# Side-chain swaps in a minibinder for a Comamonas phage tail assembly chaperone

The starting design is a 75-residue minibinder that lays its first strand alongside a strand of the target, a phage tail assembly chaperone from Comamonas.

Target sequence: MSSTVNYAHDGTYLLGFGSAGGAVYPEGSIVEAGYPPGWPIPQCPSARHRWNIHTAQWDETPLTDEEAWAQVRAKRDELLAASDREVMKAYEAGVPLPKEWRDYRQALRDITLNEPTFNVVWPHIPAAQLLNR

Starting design: DLTYFIELKGNTLIAQFREDGKSYVVILVQNKDGTYKLKPRKKSSVDVKEIIKAIEDALKYFNPPEEIIKEALEQ

A model of the two together, with the target as the first chain:
């Protein structure tokens, strides 16, 4: 129908774009007609950047605590999943999972005990597995 | 009658499209070189040409490669 675009922001940072009619915007967002200042915008430098509609540039902003913990949990889950092959190797060989792998996986499960999120220290993969494919 | 909202979460775009009570989601993650890659999603029953046009209209500021958009819609 209409090709008119609206953008949504939180007072400073761009949240997204929607069709003028019928789109559902984030609760509490401010919706403006058209495109934000500085359109078209350059490539976003990283997941930690937001488009500042007042300065027309990408600002590096700290994540909220909730967002930061979500990223930590996602990486933990990825690392646990990647290490599952070592669990299967031990199982197939009929032996206990080696201690260094048990310790590594336990440190991953306990990663949320490293408060605040900016002080999270990731356990090192056992050295023999750093050269594994 | 197609409506959409495309959310920016850092280098990730989450595009939600709706038509006559049907909806579908396309997720694009921007690589460091500026190209986009797709996240898997269930296929939509909406006409592919209409979806491509809606994405192109909404994503002009990223100007993504046409093949990336087609791959997103075929998921």
């Amino acid at each position: 129908m209409s090709s008119t675009v609206n953008y949504a922001h939180d007072g400073t940072y761009l949240l997204g774009f929607g069709s003028a009619g019928g789109a559902v915007y984030p609760e509490g967002s401010i919706v403006e007609a058209g495109y934000p200042p500085g359109w078209p915008i350059p490539q976003c430098p990283s997941a930690r950047h937001r488009w500042n509609i007042h300065t027309a540039q990408w600002d590096e902003t700290p994540l909220t605590d909730e967002e930061a913990w979500a990223q930590v949990r996602a990486k933990r889950d990825e690392l646990l999943a990647a290490s599952d092959r070592e669990v299967m190797k031990a199982y197939e060989a009929g032996v206990p999972l080696p201690k260094e792998w048990r310790d590594y996986r336990q440190a991953l499960r306990d990663i949320t005990l490293n408060e605040p999120t900016f002080n999270v220290v990731w356990p090192h993969i056992p050295a023999a597995q750093l050269l594994n494919r | 009658d197609l409506t959409y909202f495309i959310e920016l979460k850092g280098n990730t775009l989450i595009a939600q499209f709706r038509e006559d009570g049907k909806s579908y989601v396309v997720i694009l993650v921007q690589n460091k070189d500026g190209t986009y890659k797709l996240k898997p999603r269930k296929k939509s029953s909406v006409d592919v040409k209409e979806i491509i046009k809606a994405i192109e209209d909404a994503l002009k500021y990223f100007n993504p490669p046409e093949e990336i958009i087609k791959e997103a819609l075929e998921q």

The backbones of binder Y4, I6 and L8 hydrogen-bond to target S19, F17 and L15, respectively. Binder F5 lies against target G16, F17, Y25 and P26, while Y61, on the binder's first helix, meets target F17 and W39 to I41. Binder N11, Q30 and K32 reach the target loop from Q43 to A47.

All structures and binding effects described here are computed, not measured. Each step makes several swaps in the parent, the best design up to that point, so an outcome belongs to the whole set.

## Step 1: G10→M, Q30→V, D57→P

G10→M, Q30→V and D57→P leave the binder's predicted hold much looser than the parent's. No reliable complex emerges. Valine may forfeit the contact of binder Q30 with target Q43, and proline may disrupt the binder's first helix. The starting design remains the parent.

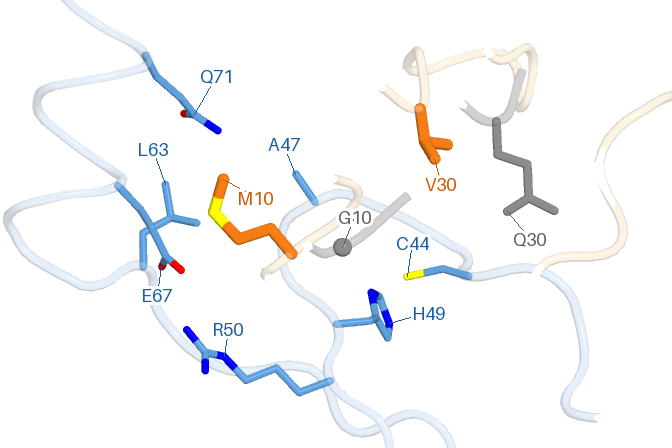
G10→M and Q30→V with target C44, A47, H49 and R50; close-ups show old side chains in gray, new ones in orange and target residues in blue. Dashes in these pictures mark polar contacts in a single prediction; the discussion ignores those that don't recur across predictions.

## Step 2: L8→S, G34→L

When L8→S and G34→L are modeled, the complex is destabilized, and the variant is dropped. Its placement is uncertain, but serine probably cannot replace the hydrophobic contact of binder L8 with target L14 and W58. Binder G34 only grazes target Q43 in the parent.

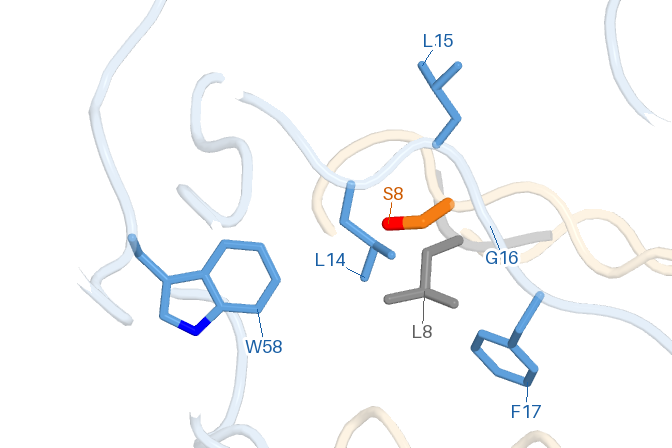
L8→S with target L14, L15, F17 and W58.

## Step 3: F5→Y, E7→D, D57→L

Once F5→Y, E7→D and D57→L are made, the predicted interaction is undermined, so the parent stands. The binder shifts, and its Y5 rests on target A23 instead of G16, F17, Y25 and P26. The added hydroxyl may suit that largely nonpolar patch poorly. The other swapped positions have little target contact before or after.

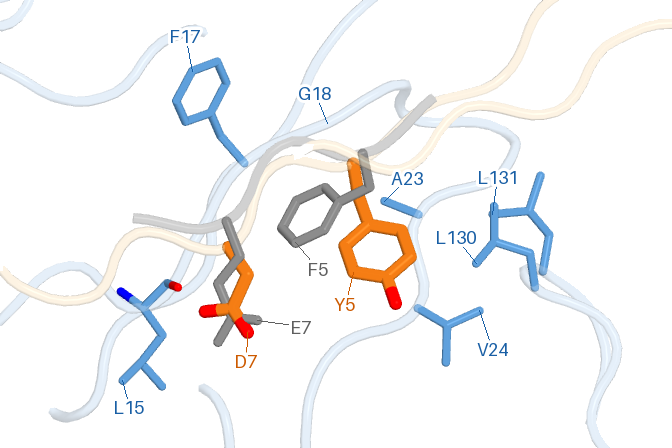
F5→Y and E7→D with target L15, F17, A23 and V24, the old binder overlaid on the new pose.

## Step 4: I6→N, L8→N, R18→F

I6→N, L8→N and R18→F make predicted binding far weaker and are discarded. The binder cannot be placed reliably. Asparagine is polar and a poor strand former, so it may unsettle the binder strand that pairs with target L15 and F17.

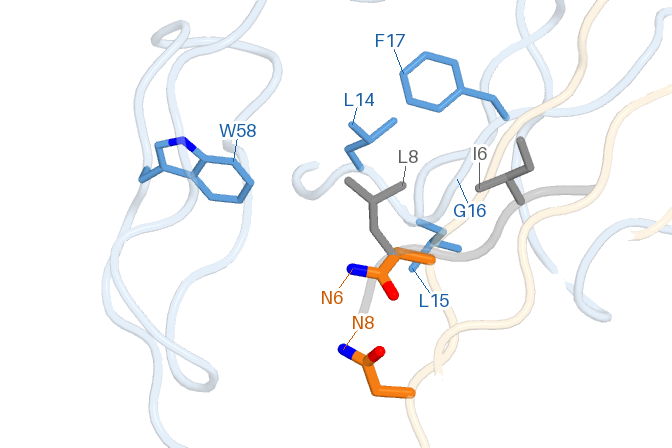
L8→N and I6→N with target L14, L15, F17 and W58, the variant overlaid on the earlier pose.

## Step 5: L8→I, N11→L, L59→M, N63→I

Predicted binding after L8→I, N11→L, L59→M and N63→I is better than the parent's, and this design becomes the parent.

The binder repositions. Its I8 keeps the backbone bond to target L15 but now lies against G16 and F17 rather than L14 and W58. Binder M59 reaches target F17 and W39, which L59 did not, while binder Y61 leaves them. Binder L11 meets target C44 and S46, and binder I63 just brushes target Y35. Strand-favoring isoleucine and flexible methionine plausibly enclose target F17 well, though neither is tested alone.

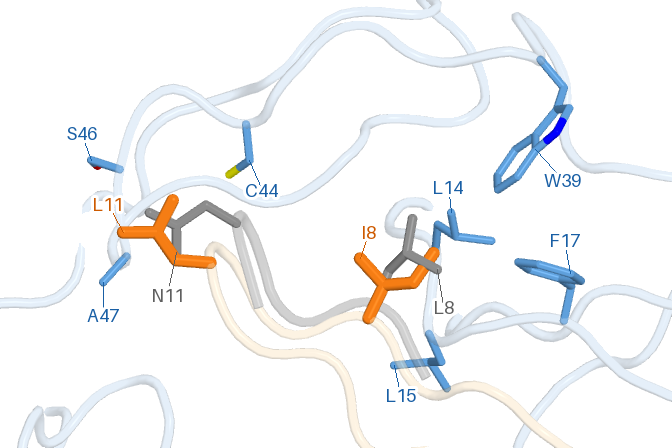
L8→I and N11→L with target L15, F17, C44 and S46, the old binder overlaid on the new pose.

## Step 6: K9→F, Q30→F

K9→F and Q30→F greatly loosen the computed hold and are not kept. In a shifted pose, binder F9 meets target K75, giving up lysine's hydrogen bond to the backbone of target V120. Binder F30 loses glutamine's contact with target Q43 and its bond to the C44 backbone. A phenyl ring can supply neither bond, which may explain the decline.

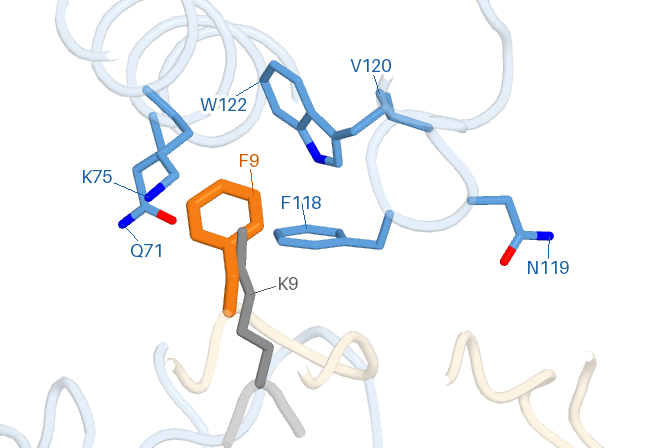
K9→F with target K75, N119, V120 and W122.

## Step 7: K37→R, F62→S

With K37→R and F62→S, the modeled complex is stabilized, and both swaps pass into the parent. Binder F62 lay against target Y35, W39 and P40; serine stays against Y35 and hydrogen-bonds to both Y35 and W39. Binder position 37 has no lasting target contact either way, so these bonds are the likelier explanation.

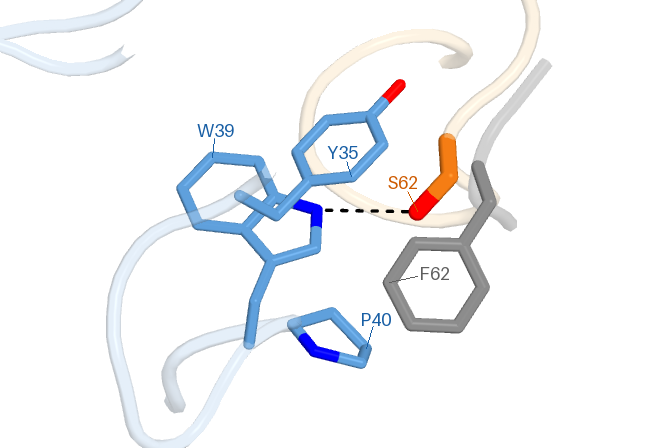
F62→S with target Y35, W39 and P40.

## Step 8: K9→A, L11→I, S23→T, M59→W

Once K9→A, L11→I, S23→T and M59→W are made, the computed interaction weakens, and the parent is retained. Binder W59 keeps target W39 but trades F17 for I41, perhaps because the rigid ring cannot follow methionine's path. Binder A9 loses a backbone bond to target N119, and binder T23 a faint contact with target Q129. Binder I11 keeps leucine's partners.

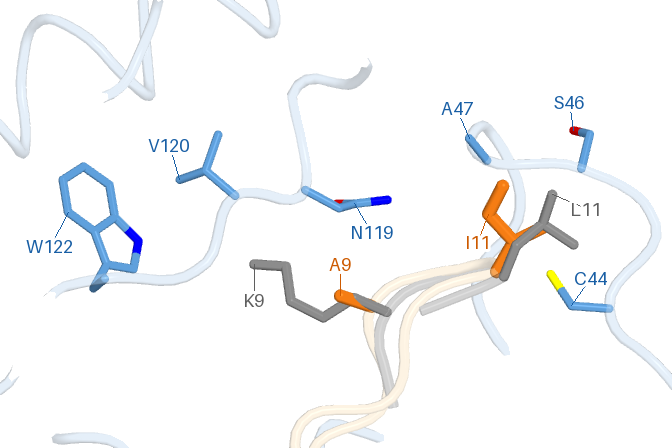
L11→I and K9→A with target C44, S46, A47 and N119.

## Step 9: E19→L, D47→N, E67→K

E19→L, D47→N and E67→K make predicted binding stronger, giving a new parent. None of these positions steadily touches the target, and binder K39 even loses a salt bridge to target E115, so the contacts do not explain the gain. Each swap removes a negative charge, which might act indirectly.

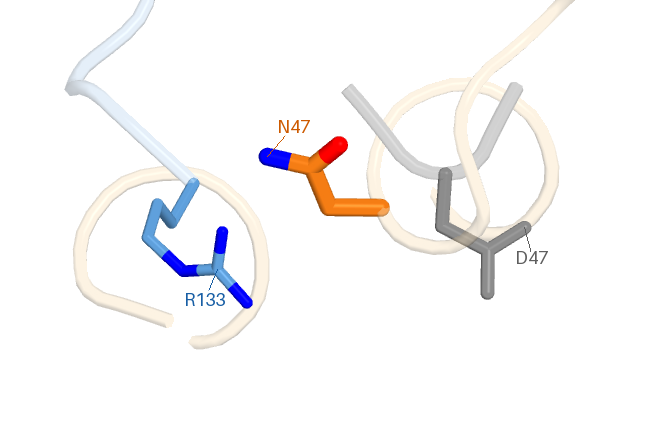
D47→N with target R133.

## Step 10: Y4→L, L11→F, K22→A

Predicted binding after Y4→L, L11→F and K22→A is far worse than the parent's, and the set is rejected. Binder L4 keeps its backbone bonds to target S19 but loses tyrosine's packing along target F17 to S19, suggesting that strand pairing alone is insufficient. Binder F11 trades target A47 for P45 and F118, and binder A22 loses a marginal contact with target Q129.

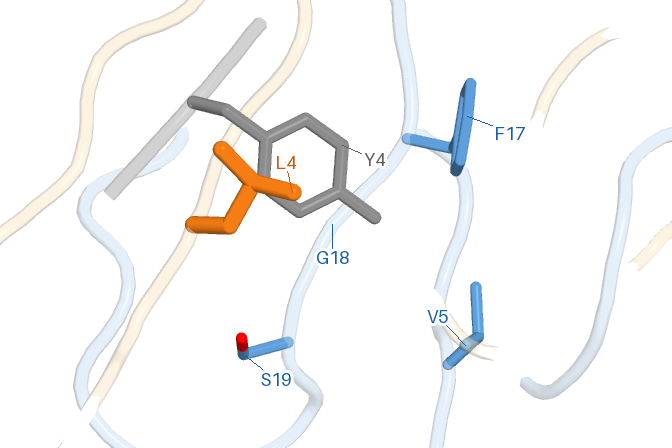
Y4→L with target V5, F17, G18 and S19.

## Step 11: I6→Q, Y24→R, Q75→I

I6→Q, Y24→R and Q75→I leave the predicted hold much looser, so the parent is unchanged. There is no dependable pose to inspect. In the parent, binder I6 both pairs with and rests against target F17; as in step 4, a polar amide may serve poorly there.

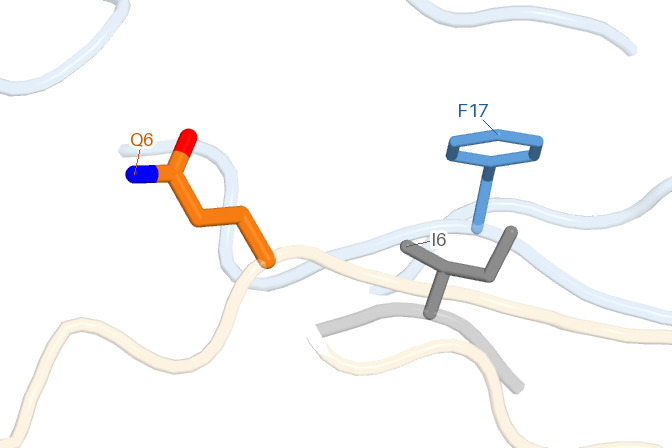
I6→Q with target F17, the variant overlaid on the earlier pose.

## Step 12: T3→V, I8→M, K9→N, Q30→Y

When T3→V, I8→M, K9→N and Q30→Y are modeled, the complex is destabilized, and none is carried forward. Binder M8 keeps isoleucine's contacts and adds target L14, binder N9 bonds to target R50, and binder V3 trades target S19 for A23. Binder Y30, like F30 earlier, loses target Q43 and C44, making it a plausible cause.

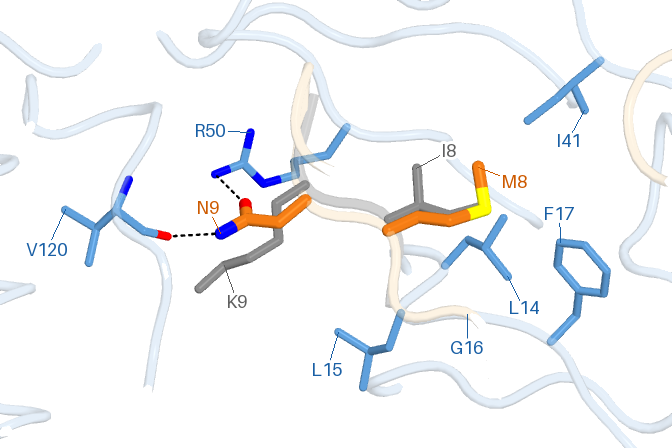
I8→M and K9→N with target L14, G16, F17 and R50.

## Step 13: L11→N, E74→K

Once L11→N and E74→K are made, the predicted interaction is about preserved, and the parent stays. Binder N11 touches target A47 but no longer C44 or S46, while binder position 74 stays clear of the target. Leucine thus seems dispensable at position 11, although new backbone bonds to target Q43 and N132 may compensate.

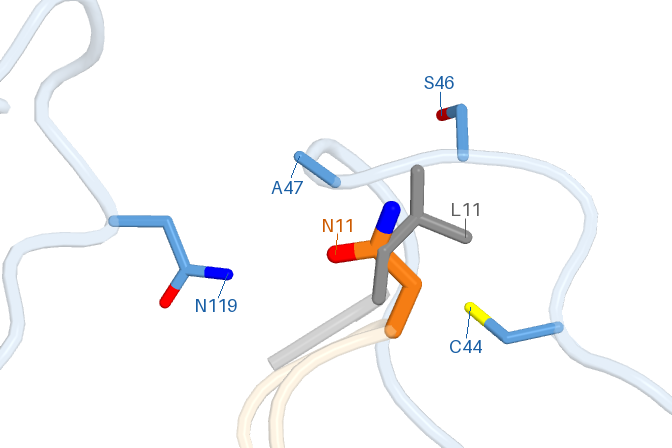
L11→N with target C44, S46 and A47.

## Step 14: F5→Y, L11→V, K39→R, K60→E

F5→Y, L11→V, K39→R and K60→E make computed binding weaker and are set aside. This time binder Y5 largely stays in place, bonding to the backbone of target L15 and G16 but losing target A8. Those bonds may not repay the cost of burying a hydroxyl. Binder V11 keeps leucine's contacts, and the other two positions are peripheral.

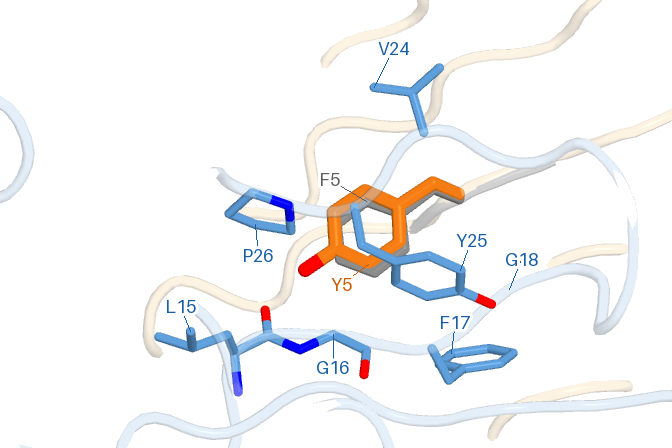
F5→Y with target L15, G16, F17, Y25 and P26, the old binder overlaid on the new pose.

## Step 15: E7→D, K32→E, A58→R

Predicted binding after E7→D, K32→E and A58→R falls far below that of the parent, which is kept. Binder A58 sits against target F17; arginine meets target W39 instead, and binder S62 loses its bond to that tryptophan. The site may have little room for a long, charged side chain. Contacts at binder positions 7 and 32 are unchanged.

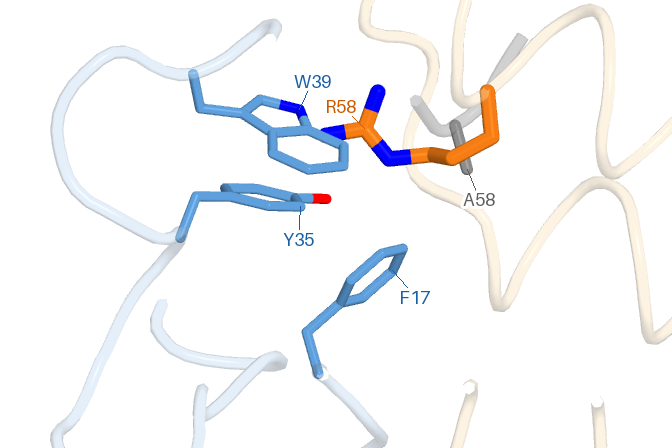
A58→R with target F17, Y35 and W39.

## Step 16: Y4→R, E7→Y, K39→E

Y4→R, E7→Y and K39→E sharply loosen the modeled hold and are not adopted. The binder's position becomes uncertain. Losing the ring of binder Y4 from target F17 to S19 is a possible cause, consistent with step 10, since the other two residues only skim the target in the parent.

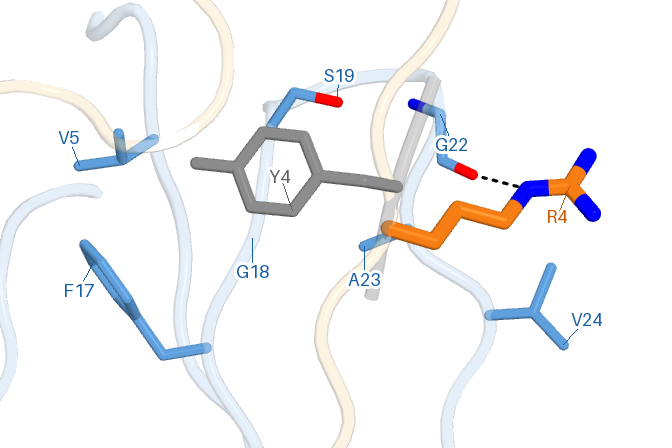
Y4→R with target F17, G18, S19 and G22.

## Step 17: Y24→Q, N31→S, V48→M, I51→Y

When Y24→Q, N31→S, V48→M and I51→Y are modeled, the complex is strongly destabilized, and the parent stands. No trustworthy pose results. These positions have little or no target contact in the parent, so the interface offers no explanation; the binder's own fold may be disturbed.

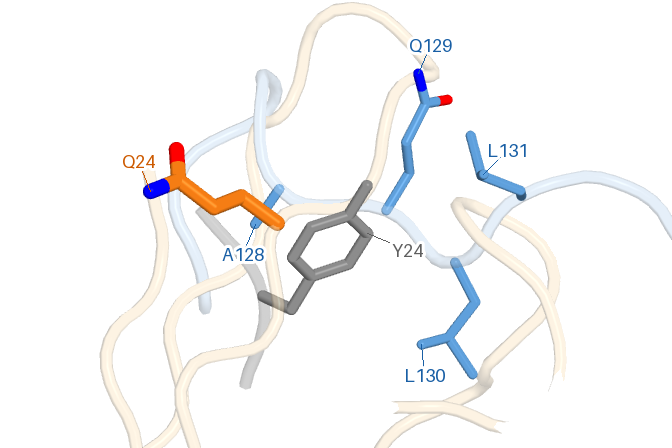
Y24→Q with target A128 to L131, the variant overlaid on the earlier pose.

## The resulting design

The best design comes from step 9 and carries L8→I, N11→L, E19→L, K37→R, D47→N, L59→M, F62→S, N63→I and E67→K. It is predicted to bind far better than the starting design, with a confidently modeled interface.

Final design: DLTYFIEIKGLTLIAQFRLDGKSYVVILVQNKDGTYRLKPRKKSSVNVKEIIKAIEDAMKYSIPPEKIIKEALEQ

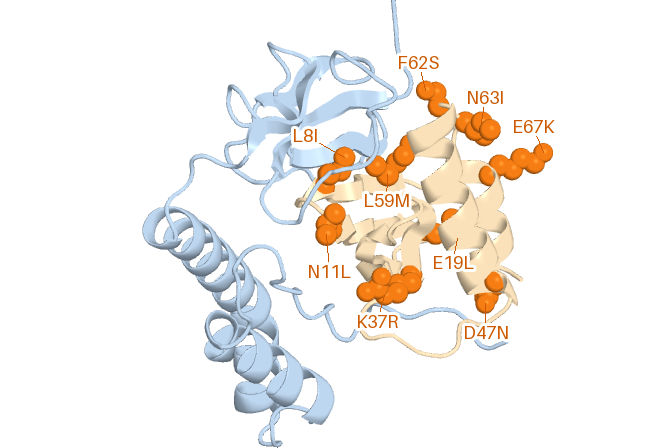
The final complex, with the target pale blue, the binder pale orange and side chains that differ from the start as orange spheres.

## What the target asks of a binder

The predictions favor a binder strand paired with target L15, F17 and S19, with mostly nonpolar side chains gathered around target F17. In the binder, that means tyrosine at 4, phenylalanine at 5 and isoleucine at 6 and 8, joined from the helix by a small alanine at 58 and a flexible methionine at 59.

At the edges, they favor hydrogen bonding: binder S62 to target W39, and binder Q30 to the backbone of target C44. Binder V25 and I27 add contacts with target H124 and V121 but were never varied, and binder position 11 appears to accept either leucine or asparagine.

Because the swaps come in groups, the cautions are inferences. The predictions argue against polar residues at binder positions 6 and 8, losing the ring at 4, adding a hydroxyl at 5, aromatics at 30, arginine at 58 and tryptophan at 59.